# A nanobody against a Triticeae RING-type protein

The target is a RING-type domain-containing protein from Triticeae, possibly one domain of a longer chain. Its binding site combines loops with neighboring helices, and the binder is a 125-residue nanobody.

Target sequence: MEPPRTSLKSGSCDDLKNGRRKMMEEYEAGLAGLLELQALEREMRELVPAATSAIALLATPRVGDTRETYCHVCHDDFEEGDKLRAMPCAHSFHQRCIFRALSVNRLCPVCSYELPGDYLEMP

Starting nanobody: QVQLVETGGGLVQTGGSLRLSCKASGRAFAGFDVGWFRQAPGKERDFVAKITGYVDVTTYADSVKGRFTISRDNASNMVYLLMNNLKPEDTAVYYCAAAYMGYGRNAKEEDYDYWGQGTQVTVSS

Residues are numbered sequentially along each chain, without an antibody numbering scheme. All structures and outcomes are computed, and none is confirmed by experiment. Each mutation is made in the nanobody and compared with the parent sequence, the best design up to that point.

## 1. Threonine 52 to phenylalanine

Changing threonine 52 to phenylalanine in CDR2 underperforms heavily in silico. The threonine rests against the target's Cys74 and His75, whereas the variant cannot be placed reliably. An aromatic ring is probably too large for this space.

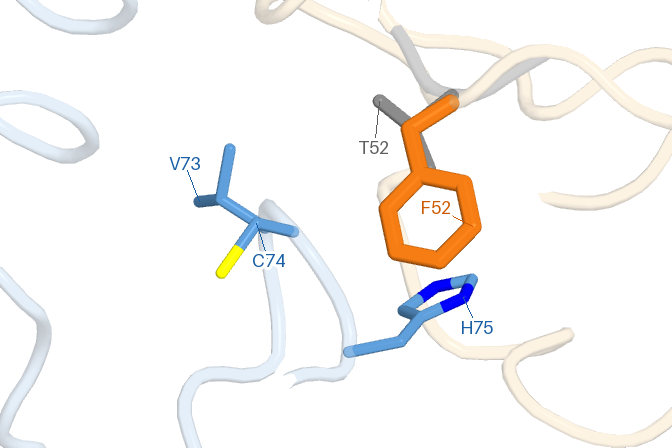
Threonine 52 (old side chain, gray) to phenylalanine (new, orange), overlaid on the earlier pose beside target Val73, Cys74 and His75 (blue). Here and below, any dashes link polar atoms that lie close in one sampled model; the text goes by what most predictions agree on, which may be fewer bonds.

## 2. Methionine 101 to leucine

Mutating methionine 101 to leucine in CDR3 leaves in silico performance about level. Leucine keeps the contact with target Pro109 and adds His72 and Val73. As the pose shifts, nanobody Asp33 packs against target His75 and Gly102 forms a backbone hydrogen bond with target His72, but Tyr54 leaves target Val73. More contacts need not mean a better design, and methionine stays.

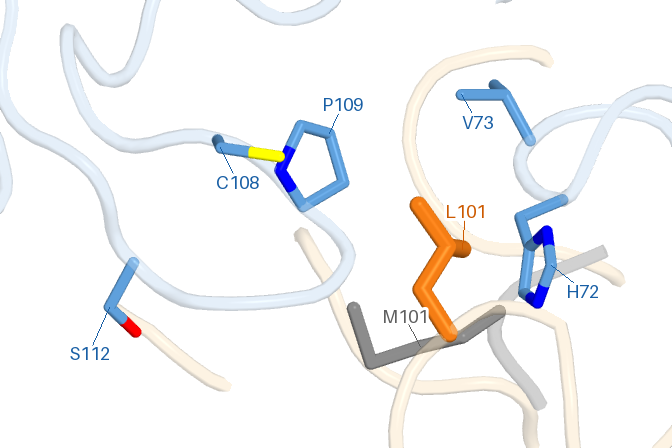
Methionine 101 to leucine, with target His72, Val73 and Pro109.

## 3. Aspartate 33 to glutamine

In CDR1, aspartate 33 to glutamine underperforms by a wide margin in silico. Aspartate hydrogen-bonds to target His75, which the longer, neutral glutamine only grazes. The pose moves, and nanobody Tyr54 loses its hydrogen bond to target Asn105. A short carboxylate seems better matched to the histidine.

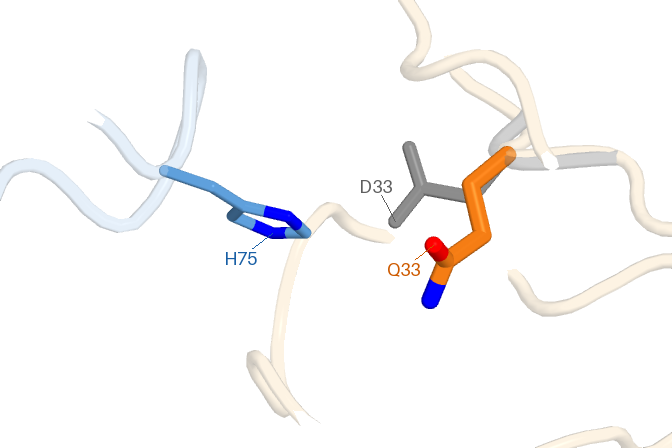
Aspartate 33 to glutamine beside target His75, with the old nanobody overlaid on the new pose.

## 4. Aspartate 33 to tyrosine

Aspartate 33 to tyrosine also underperforms severely in silico. No dependable pose emerges to compare with the aspartate's bond to target His75. Both replacements add size and remove charge, so either property could matter.

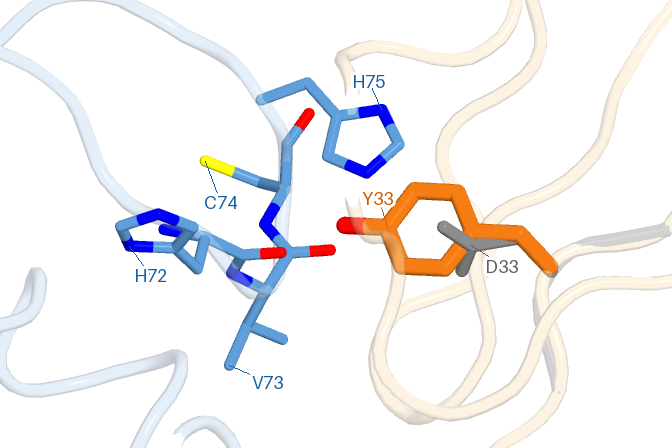
Aspartate 33 to tyrosine, overlaid on the earlier pose near target Cys74 and His75.

## 5. Valine 55 to isoleucine

With valine 55 changed to isoleucine in CDR2, the design underperforms in silico. Both side chains touch target Val73, Cys74, Cys97 and Arg100, but the pose shifts and nanobody Tyr54 loses contact with Val73. That loss was tolerated in trial 2, so a snug space with little room for an extra carbon is a likelier explanation.

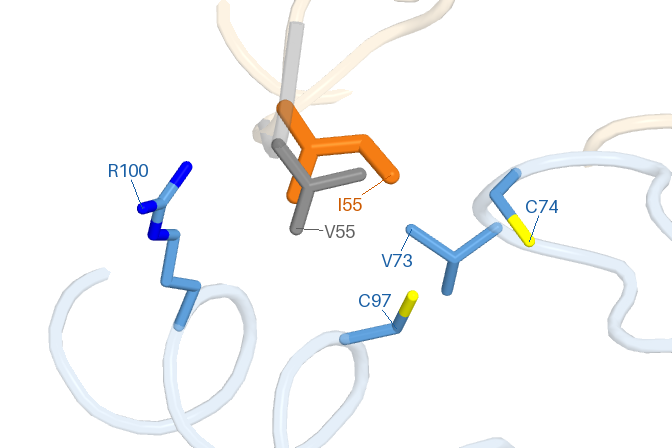
Valine 55 to isoleucine among target Val73, Cys74, Cys97 and Arg100.

## 6. Valine 55 to glutamate

Valine 55 to glutamate underperforms sharply in silico, leaving no credible pose. Although target Arg100 offers a positive charge, the valine's other partners are largely nonpolar. Glutamate's length and the cost of burying its charge plausibly outweigh any attraction.

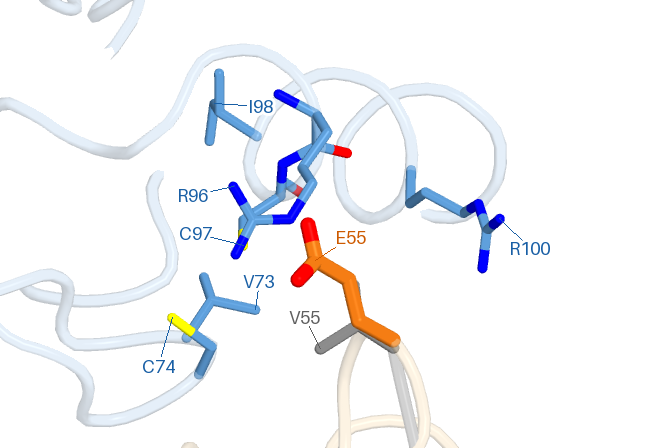
Valine 55 to glutamate, overlaid on the earlier pose near target Val73, Cys74, Cys97 and Arg100.

## 7. Asparagine 106 to alanine

Asparagine 106 to alanine, in CDR3, outperforms the parent sequence in silico and is carried forward. Asparagine has no stable target contact, and alanine merely brushes target His75. The pose adjusts and nanobody Asp33 packs against that histidine, though the same gain brought no advantage in trial 2. The smaller side chain may help the loop settle.

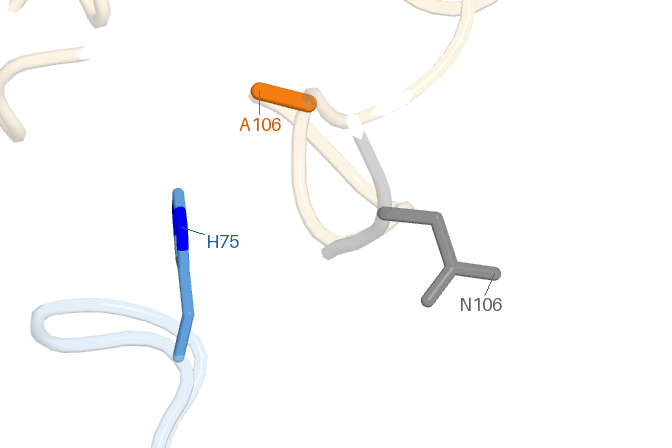
Asparagine 106 to alanine beside target His75, with the old nanobody overlaid on the new pose.

## 8. Tyrosine 54 to isoleucine

On the new parent sequence, tyrosine 54 to isoleucine in CDR2 greatly underperforms in silico. Tyrosine lies against target Ala101 and Val104 and hydrogen-bonds to target Asn105. The variant has no reliable pose, perhaps because isoleucine offers neither the reach nor the polar tip.

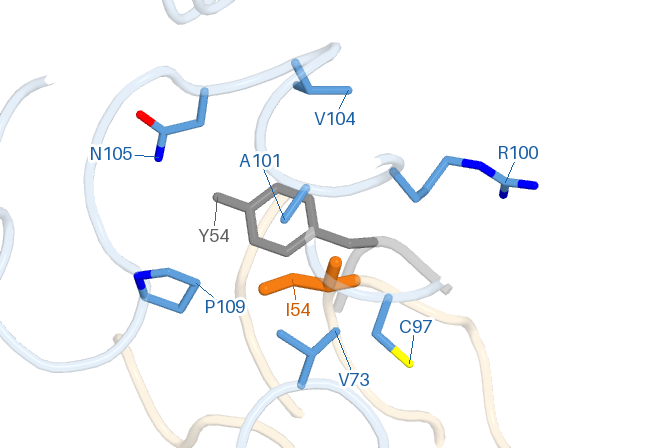
Tyrosine 54 to isoleucine, overlaid on the earlier pose near target Ala101, Val104 and Asn105.

## 9. Arginine 105 to valine

Changing arginine 105 to valine in CDR3 underperforms drastically in silico. The arginine packs against target Tyr70 and His75, makes hydrogen bonds with His75 involving backbone atoms, and forms a salt bridge with target Asp77. The variant's placement is uncertain, but a short, uncharged valine could hardly fill all these roles.

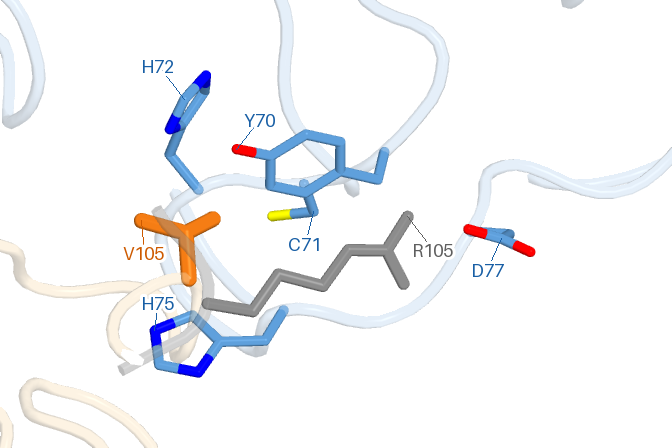
Arginine 105 to valine, overlaid on the earlier pose near target Tyr70, His75 and Asp77.

## 10. Tyrosine 54 to phenylalanine

Tyrosine 54 to phenylalanine falls far short of the parent sequence in silico and yields no trustworthy pose. Only the hydroxyl is removed, which suggests that the hydrogen bond to target Asn105 matters and that a ring against Ala101 and Val104 is insufficient.

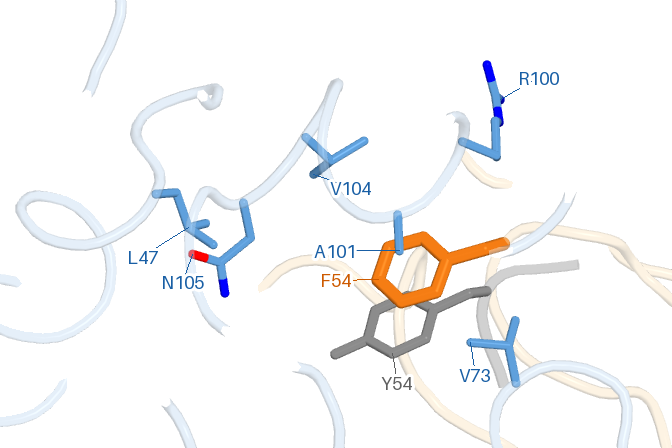
Tyrosine 54 to phenylalanine, with target Ala101, Val104 and Asn105.

## 11. Tyrosine 100 to arginine

The mutation of tyrosine 100 to arginine in CDR3 outperforms in silico and joins Ala106 in the parent sequence. The pose shifts, yet neither side chain touches the target consistently, so the contacts do not explain the gain.

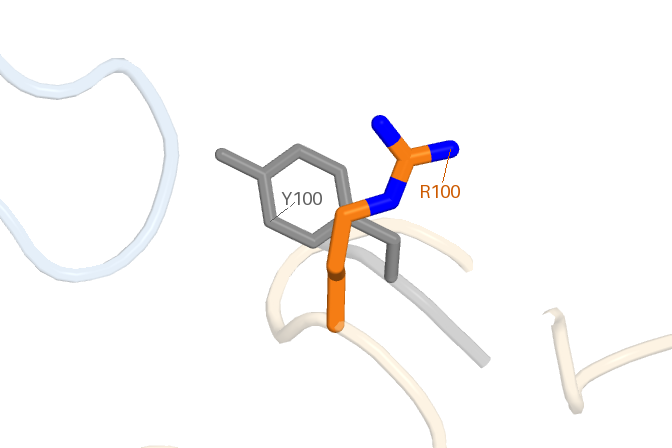
Tyrosine 100 to arginine, with no target residue close enough to draw.

## 12. Alanine 28 to threonine

Alanine 28 to threonine in CDR1 makes no appreciable difference in silico. Alanine skims target Glu43 and Leu47, while threonine packs against Leu47. This apparently peripheral contact adds little, and alanine is retained.

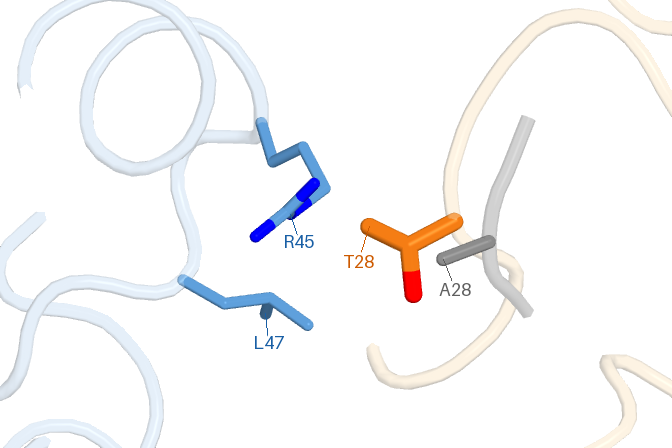
Alanine 28 to threonine near target Arg45 and Leu47.

## 13. Tyrosine 54 to isoleucine

Tried with nanobody Arg100 now present, tyrosine 54 to isoleucine again underperforms heavily in silico. This time a pose is available: isoleucine keeps target Ala101 and touches Val73 and Pro109, but gives up Val104 and Asn105, including the hydrogen bond. Nonpolar packing does not appear to replace that bond.

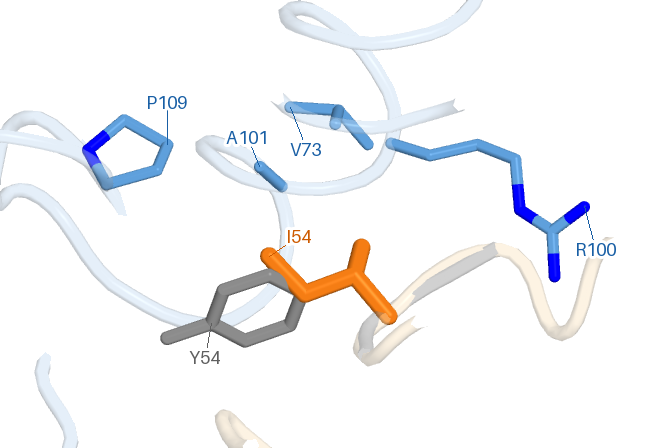
Tyrosine 54 to isoleucine near target Val73, Ala101 and Pro109, with the old nanobody overlaid on the new pose.

## 14. Alanine 30 to isoleucine

In silico, alanine 30 to isoleucine in CDR1 roughly matches the parent sequence. Isoleucine reaches target Val104, where alanine has no lasting contact. The nonpolar pairing is tolerated without evident benefit and is not kept.

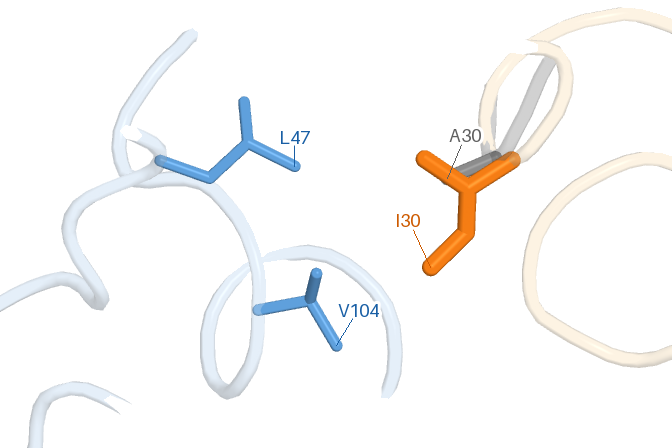
Alanine 30 to isoleucine near target Leu47 and Val104, with the old nanobody overlaid on the new pose.

## 15. Glycine 31 to leucine

Glycine 31 to leucine, also in CDR1, underperforms in silico and is dropped. Glycine makes no persistent contact, while leucine presses against target Asn105. It may crowd this polar partner of nanobody Tyr54, or restrict a loop that needs glycine's flexibility.

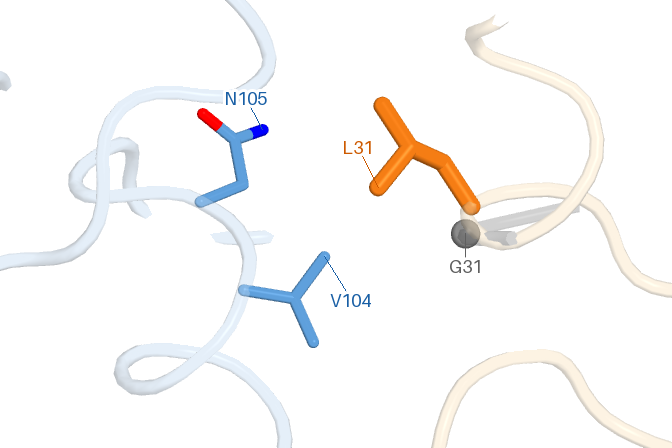
Glycine 31 to leucine beside target Val104 and Asn105.

## What the target asks of a binder

The best design combines asparagine 106 to alanine with tyrosine 100 to arginine. It far outperforms the starting nanobody in silico, and its interface is predicted with confidence.

Final nanobody: QVQLVETGGGLVQTGGSLRLSCKASGRAFAGFDVGWFRQAPGKERDFVAKITGYVDVTTYADSVKGRFTISRDNASNMVYLLMNNLKPEDTAVYYCAAARMGYGRAAKEEDYDYWGQGTQVTVSS

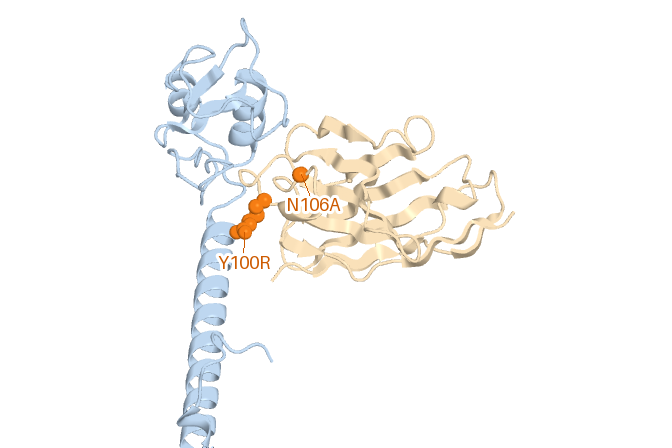
The final complex, with the target pale blue, the nanobody pale orange and the mutated side chains as orange spheres.

The predictions favor an interface centered on target His75, contacted by the nanobody's Asp33, Lys50, Thr52 and Arg105. Position 33 suits a short acid, position 52 a small side chain, and position 105 a long cation that also reaches target Asp77. Nanobody Tyr54 appears to need its hydroxyl for target Asn105, compact Val55 fits between the target's loop and helix, and position 101 accepts methionine or leucine against target Pro109. Lys50 and Val57, which touches target Cys74, remain untested.

Beside this core, the predictions favor alanine at nanobody position 106 and arginine at 100, although neither makes a substantial contact. They argue against added bulk at 31, 33, 52 and 55, glutamate at 55, and nonpolar replacements for Tyr54 or Arg105. Extra packing from positions 28 and 30 brings no predicted gain.